Engineer: The binder covers a surface made mostly of strands, edged by loops, on bacterial glycine cleavage system protein H. The starting design is an 89-residue minibinder.

Target: MMEKKVVRVLVDATTGPTVSIGQKVKRGQVVGRFPDGSSVTSPVSGIVKACTFDADKHLLCLFIEKESPPGTNSS

Starting binder: SNPYYAVFQLRPGEEDNREIVLEKAEKQLEFFREAEFEEEEDKRIKKSQIKALEFMVRALKKGKSLKEVIKEMRKSGESFGLMVNPIPN

Predicted structure:
């Protein structure tokens, strides 16, 4: 059963994300950095669907939609 | 560096193109409207982003620039999760 699950990943806004909206990512792939410079990785395989700025935390929020079926990359 | 690039994936100069910004904003609005979240913080972000994006879409359709929209959101005293004070020091 396919579950539509979106996960939020926080990355440093100064260095920004290393991935783009619409990009397919794999679990463990680097998507940005923490403010301390260490790498932030995606906890799921899926597609980056949105990026928002959290003004209170001064972070970017990446929303990654988990993708279950392989080969569903449309472009 | 460029927050508009990060949020809407804008190239330099695209932040002045209302139609490009409008398109990106409408895509994110659709995403958040359709998305379902389990975590309380994500639900809060969803609600705030929908309100911010609806405000932005309406203002852009009225002919306002992204800069003007951000300034208006700041004047309202609400935090929409977008950069609302681009004024340099």
């Amino acid at each position: 059963m396919m579950e539509k699950k979106v996960v939020r990943v926080l990355v440093d806004a100064t260095t920004g994300p290393t991935v783009s909206i619409g990009q397919k990512v794999k679990r463990g792939q680097v998507v940005g950095r923490f403010p301390d410079g260490s790498s932030v990785t995606s906890p799921v395989s899926g597609i980056v669907k949105a990026c928002t700025f959290d003004a209170d935390k001064h972070l970017l929020c990446l929303f990654i939609e988990k993708e279950s079926p392989p080969g569903t990359n449309s472009s | 560096s460029n927050p508009y690039y990060a949020v809407f994936q804008l190239r330099p100069g695209e932040e002045d193109n209302r139609e490009i910004v409008l398109e990106k904003a409408e895509k994110q609005l659709e995403f958040f409207r359709e998305a379902e979240f389990e975590e309380e913080e994500d639900k809060r972000i969803k609600k705030s982003q929908i309100k911010a994006l609806e405000f932005m879409v309406r203002a852009l359709k009225k002919g306002k620039s992204l800069k003007e929209v951000i300034k208006e959101m700041r004047k309202s005293g609400e935090s929409f999760g977008l950069m609302v004070n681009p004024i340099p020091n």

How do they meet?

Analyst: The binder's second helix lies over target Ala50, Thr52 and Phe63, its first and fifth helices reach target Phe53, and acidic residues on its third meet target Arg8. Every structure and binding effect here is a computed prediction, not a measurement. Each trial alters the parent, the best binder so far.

Engineer: The first trial changes Val7 to Ile, Glu41 to Pro and Leu82 to Val. What happens?

Analyst: Val7 rests on target Thr52 and Phe53, Glu41 forms a salt bridge with target Arg8, and Leu82 grazes target Phe53 and Ala55. The set is predicted to be damaging. Ile7 and Val82 add contacts, but Pro41 loses the bridge and may strain its helix.

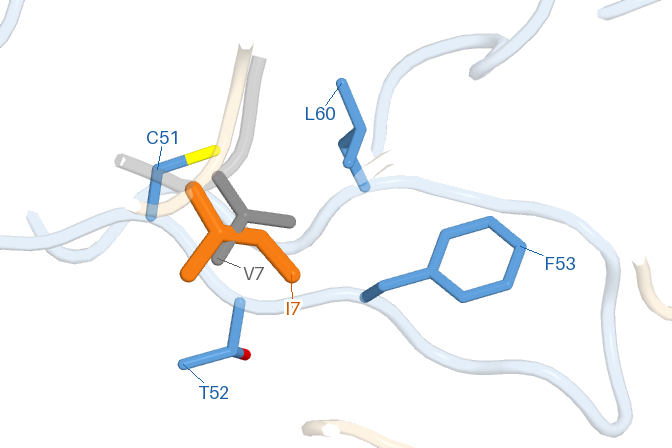
Val7 to Ile beside target Cys51, Thr52 and Phe53, with the old side chain gray, the new one orange and target residues blue. In every panel, a dashed line is a polar contact in that particular model; some don't hold up in repeat predictions, and the text doesn't count them.

Engineer: What about Gln28 to Arg, Phe32 to Leu, Asp42 to Leu and Leu82 to His?

Analyst: Gln28 hydrogen-bonds to the backbone of target Cys51, Phe32 covers target Ala50, Thr52 and Phe63, Asp42 pairs with target Arg8, and Leu82 is peripheral. The prediction is severely damaging, with no reliable placement of the binder. Losing aromatic bulk and a salt bridge together may explain it.

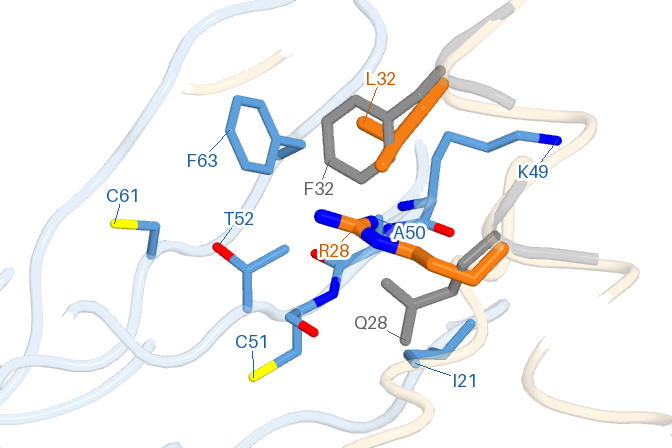
Gln28 to Arg and Phe32 to Leu, overlaid on the parent's pose near target Ala50, Thr52 and Phe63.

Engineer: And Phe31 to Gln, Glu38 to Asp and Glu41 to Ser?

Analyst: Phe31 contacts target Val6, Lys49, Ala50 and Phe63, Glu38 sits near the like-charged target Glu3, and Glu41 bridges to target Arg8. This is predicted to be very damaging too, leaving the binding position uncertain. Glutamine probably covers that greasy patch poorly, and serine cannot supply the charge.

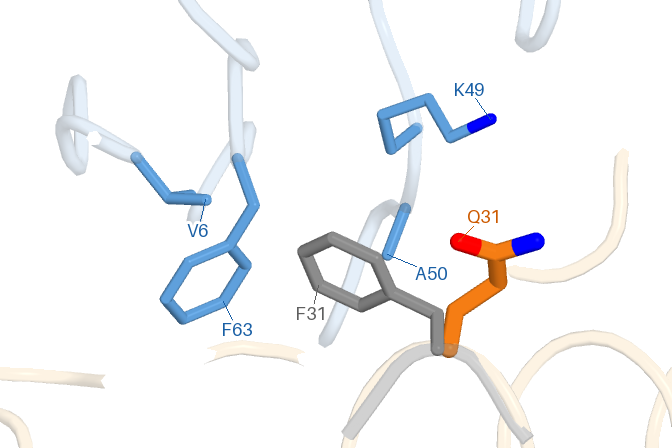
Phe31 to Gln, overlaid on the parent's pose beside target Val6, Lys49, Ala50 and Phe63.

Engineer: How does Gln28 to Arg fare alone?

Analyst: Gln28 touches target Ala50 as well as bonding to target Cys51. Replacing it is predicted to be damaging. Arg28 lies against target Ile21 and Ala50, but the backbone bond goes, as does binder Gln9's bond to target Ser20. The shorter amide seems better suited to this strand.

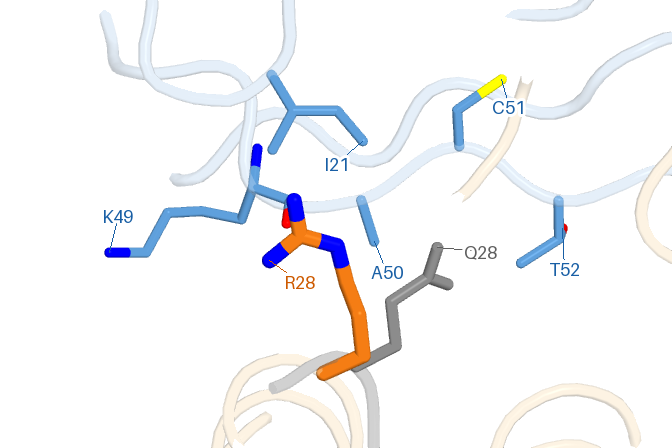
Gln28 to Arg near target Ile21, Ala50 and Cys51.

Engineer: Next come Ala6 to Lys, Phe31 to Ile, Ile45 to Val and Ser79 to His.

Analyst: Ala6 touches target Leu60, Phe31 covers the patch around target Val6, Ile45 meets target Arg8 and Phe63, and Ser79 has no lasting partner. Together they are predicted to be damaging. Lys6 bonds to the backbone of target Ala13 and Thr14, but Ile31 keeps only target Lys49, and Val45 only target Phe63. Thinner hydrophobic coverage likely outweighs the new bonds.

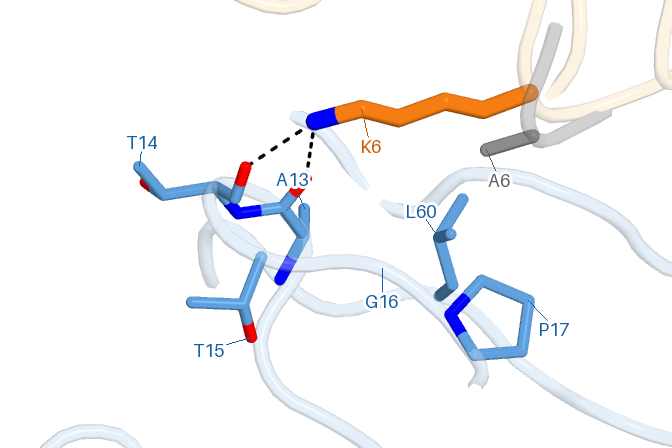
Ala6 to Lys near target Ala13, Thr14 and Leu60.

Engineer: What does Phe32 to Trp do?

Analyst: Phe32 sits over target Ala50, Thr52 and Phe63. The change is predicted to be advantageous and gives the new parent. Trp32 keeps those partners, and its larger ring may cover them more fully. The binder resettles: Tyr4 meets target Asp54 and Tyr5 bonds backbone to backbone with target Phe53, while Ala6 leaves target Leu60.

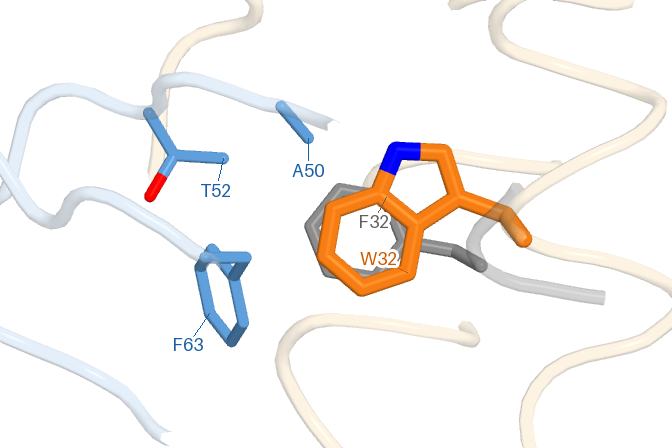
Phe32 to Trp over target Ala50, Thr52 and Phe63.

Engineer: On that parent, how about Val7 to Thr, Asp42 to Asn, Gln49 to Glu and Met83 to Arg?

Analyst: Val7 lies along target Cys51 to Phe53, with a backbone bond to the former. Asp42 pairs with target Arg8, Gln49 touches target Thr52, and Met83 meets target Phe53. The combination is predicted to be damaging. Asn42 still hydrogen-bonds and Glu49 keeps its contact, but Thr7 and Arg83 only skim the surface, suggesting that polarity suits those spots poorly.

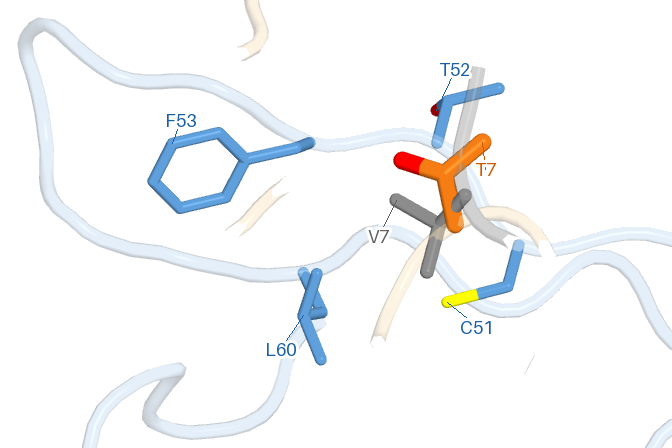
Val7 to Thr beside target Cys51, Thr52 and Phe53.

Engineer: Then Tyr4 to Gln, Tyr5 to Leu, Gln9 to Lys and Phe31 to Ala?

Analyst: The tyrosines span target Phe53 to Ala55, Gln9 bonds to the backbone of target Val19 and Ile21, and Phe31 covers its patch. Here the predicted effect is severely damaging, and no dependable complex emerges. Removing so much aromatic surface is a plausible cause, though no single change can be blamed.

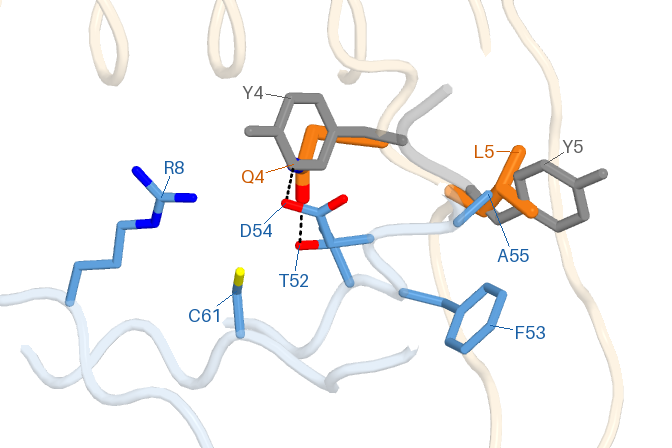
Tyr5 to Leu and Tyr4 to Gln near target Phe53, Asp54 and Ala55.

Engineer: Suppose Tyr5 to Leu comes with Val7 to Tyr, Gln9 to Tyr and Met83 to Ile.

Analyst: Tyr5, Val7 and Met83 all touch target Phe53, and Gln9 lies by target Ser20 and Ile21. These changes are predicted to be damaging. Leu5 and Ile83 lose touch, Tyr7 only brushes target Ile21, and Tyr9 keeps its neighbors without the hydrogen bonds. Tyrosine may be too bulky at position 7.

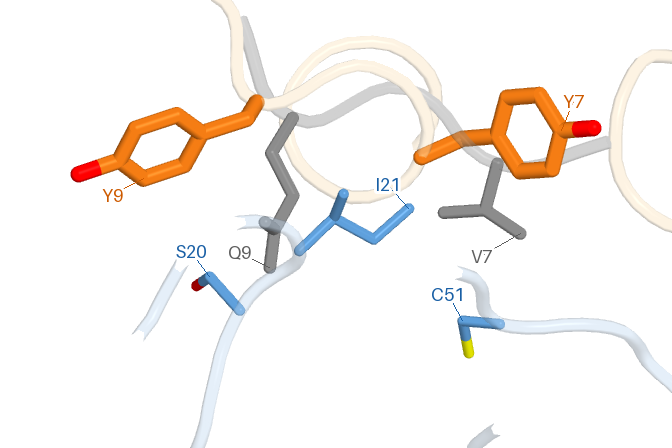
Gln9 to Tyr and Val7 to Tyr near target Ser20, Ile21 and Cys51, with the parent overlaid on the new pose.

Engineer: What follows from Tyr4 to Trp, Glu41 to Asp and Ile45 to Met?

Analyst: Tyr4 touches target Asp54, Glu41 bridges to target Arg8, and Ile45 meets target Phe63. The trial is predicted to be highly damaging. Met45 holds its contact, but Trp4 and Asp41 disengage, and binder Tyr5 and Val7 lose their backbone bonds. Aspartate may be too short to reach the arginine from here.

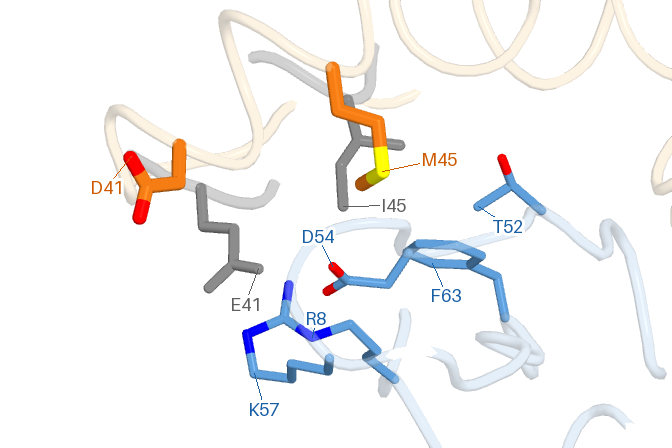
Ile45 to Met and Glu41 to Asp near target Arg8 and Phe63.

Engineer: And Met83 to Arg by itself?

Analyst: Met83 leans on target Phe53. Arginine there is predicted to be damaging. It only grazes target Asp56, and the binder moves, releasing the Tyr4 and Tyr5 contacts. Methionine's flexible, nonpolar chain probably fits the ring better.

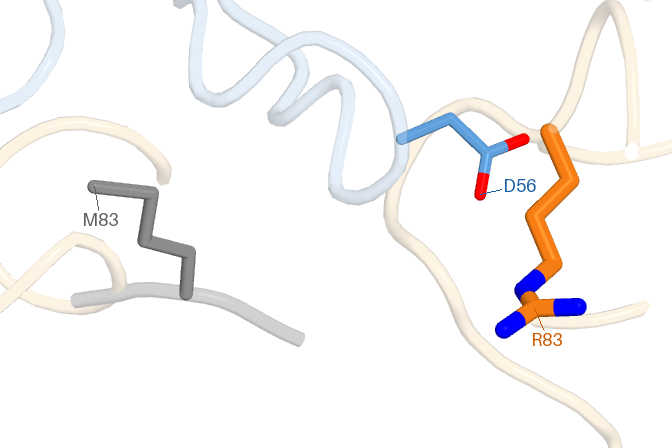
Met83 to Arg near target Asp56, with the parent overlaid on the new pose.

Engineer: What about Leu82 to Asp?

Analyst: Leu82 has no persistent partner in this parent, yet the change is predicted to be damaging. Asp82 reaches target Phe53 but approaches target Asp54, and the same tyrosine contacts vanish. Repulsion between the acids may contribute in this pose.

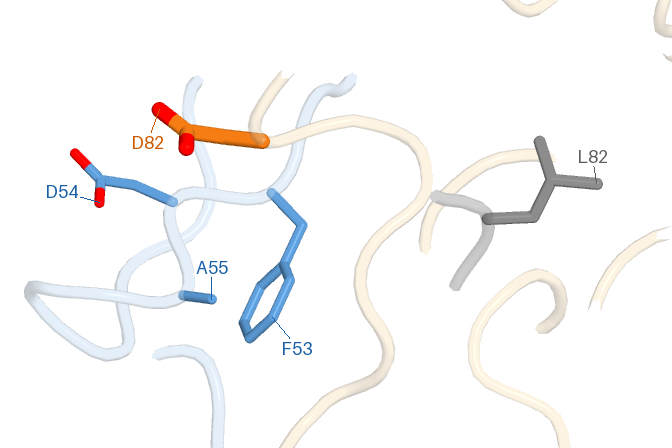
Leu82 to Asp near target Phe53 and Asp54, with the parent overlaid on the new pose.

Engineer: And Pro3 to Tyr?

Analyst: Pro3 touches target Asp56. Tyrosine is predicted to be tolerated, with little difference, so the parent stays. Tyr3 gains target Phe53 while binder Val7 loses it and Tyr4 leaves target Asp54, apparently an even trade.

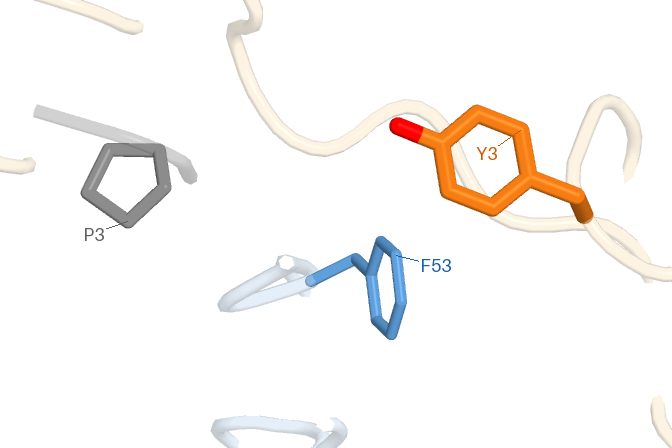
Pro3 to Tyr beside target Phe53, with the parent overlaid on the new pose.

Engineer: How do Glu41 to Gln, Asp42 to Trp and Met83 to Leu fare?

Analyst: Both acids pair with target Arg8, and Met83 contacts target Phe53. The prediction for the group is damaging. Trp42 lies against target Arg8 and Phe63, while Gln41 and Leu83 lose contact. The added ring seemingly cannot repay the lost charge pairing and packing.

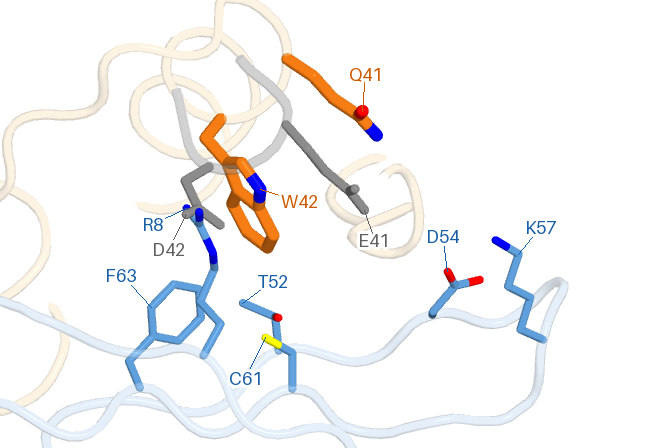
Asp42 to Trp and Glu41 to Gln near target Arg8 and Phe63.

Engineer: What of Gln28 to Ile?

Analyst: In this parent Gln28 touches target Ala50 and bonds to the backbone of target Lys49. Isoleucine is predicted to be damaging. It cannot make that bond and only brushes target Ile21. As with arginine, the loss of the amide's backbone bond is a likely reason.

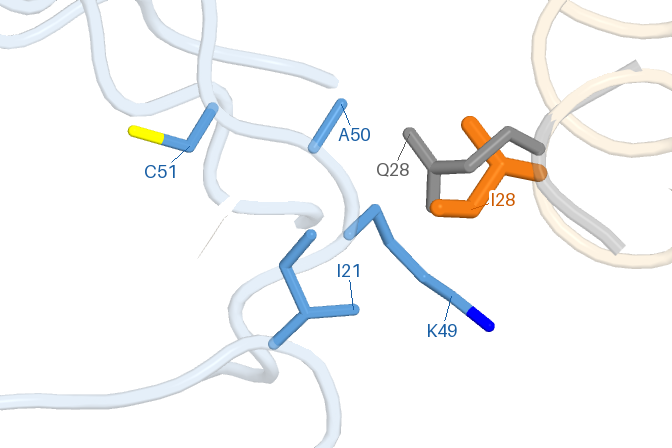
Gln28 to Ile near target Ile21, Lys49 and Ala50.

Engineer: And Ile87 to Met?

Analyst: Ile87, in a loop, makes glancing contact with target Ser20. This change is also predicted to be damaging. Met87 has no stable partner, and the binder slips, losing its Tyr4 and Tyr5 contacts. The local contacts don't explain why.

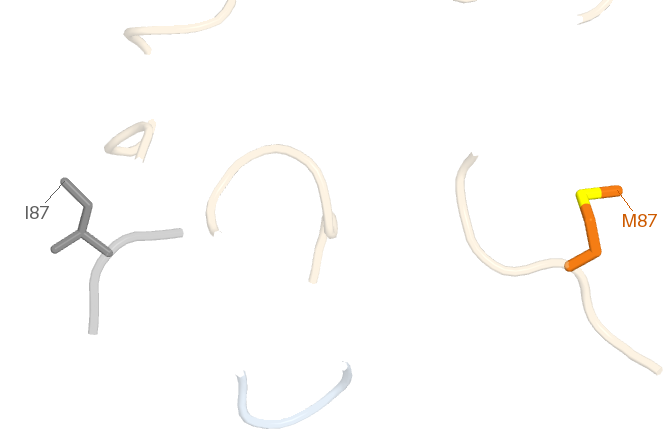
Ile87 to Met, with the parent overlaid on the new pose and no target residue close enough to draw.

Engineer: What if Pro3 to Tyr and Leu82 to Asp join Gln9 to Asn and Pro86 to Ala?

Analyst: Pro3 touches target Asp56 and Gln9 bonds near target Ile21, while Leu82 and Pro86 have no regular partners. The combination is predicted to be advantageous and becomes the parent. Tyr3 nestles among target Ala13, Phe53 and His58, Asn9 touches target Ile21, and binder Asp82, Asn85 and Ala86 gather on target Phe53. This new arrangement appears to outweigh losing the Tyr4 and Tyr5 contacts. Neither Tyr3 nor Asp82 helps alone, so credit belongs to the set.

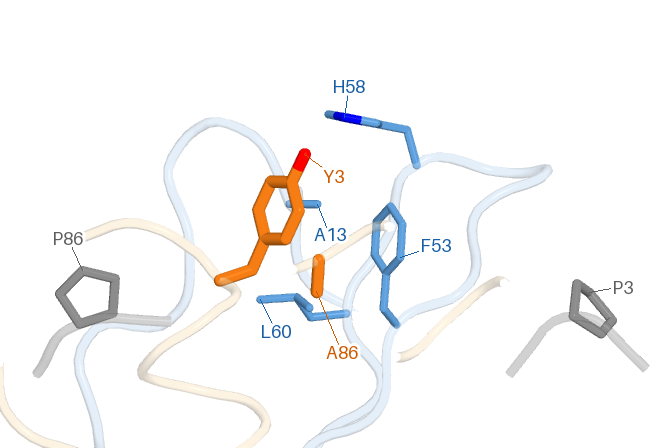
Pro3 to Tyr and Pro86 to Ala near target Ala13, Phe53 and His58, with the parent overlaid on the new pose.

Engineer: From there, Asn17 to Asp, Glu39 to Asp and Asn85 to Ala?

Analyst: Of these, only Asn85 consistently touches the target, at Phe53. The changes are predicted to be advantageous, and all carry forward. Asp39 forms a salt bridge with target Arg8, Ala85 stays against target Phe53, and Asp17 remains unengaged. Either the bridge or the less polar contact could be responsible.

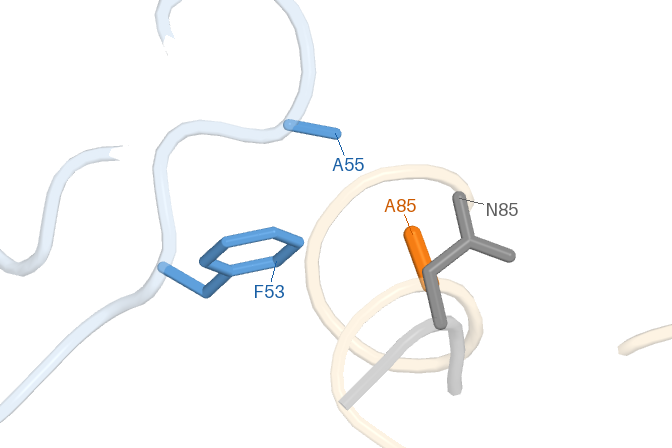
Asn85 to Ala beside target Phe53 and Ala55.

Engineer: And Asp16 to Leu?

Analyst: Asp16 sits in a loop without a lasting target contact. Leucine is predicted to be damaging, although it finds no partner either. The interface offers no explanation.

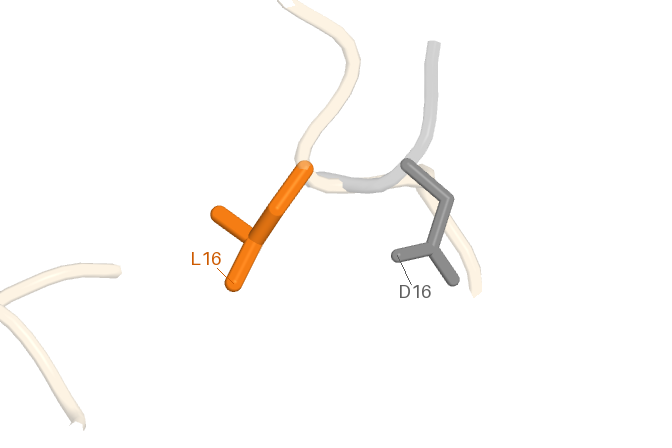
Asp16 to Leu, with no target residue close enough to draw.

Engineer: Which design comes out best?

Analyst: The one carrying Tyr3, Asn9, Asp17, Trp32, Asp39, Asp82, Ala85 and Ala86. It is predicted to bind far better than the start, with a confidently modelled interface.

Final binder: SNYYYAVFNLRPGEEDDREIVLEKAEKQLEFWREAEFEDEEDKRIKKSQIKALEFMVRALKKGKSLKEVIKEMRKSGESFGDMVAAIPN

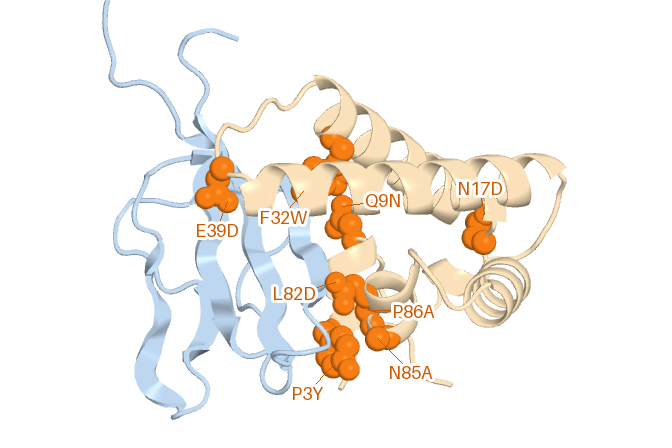
The final complex, with the target pale blue, the binder pale orange and side chains that differ from the start as orange spheres.

Engineer: So what does this target want from a binder?

Analyst: The predictions favor aromatic cover for the patch around target Val6, Ala50, Thr52 and Phe63, from binder Phe31 and Trp32, supported by Phe37 and Ile45. They favor acids near target Arg8, with Asp39 and Asp42 forming bridges and Glu41 alongside. Binder Gln28 offers an amide to the target backbone, and compact Val7 fits against target Cys51 and Thr52. Target Phe53 is best enclosed by binder Tyr3, Asp82, Ala85 and Ala86 together.

They disfavor arginine or isoleucine at binder position 28, arginine at 83, and Asp82 introduced alone. Shrinking the central aromatics or removing the acids at 41 and 42 also looks unwise, though that evidence comes only from grouped changes.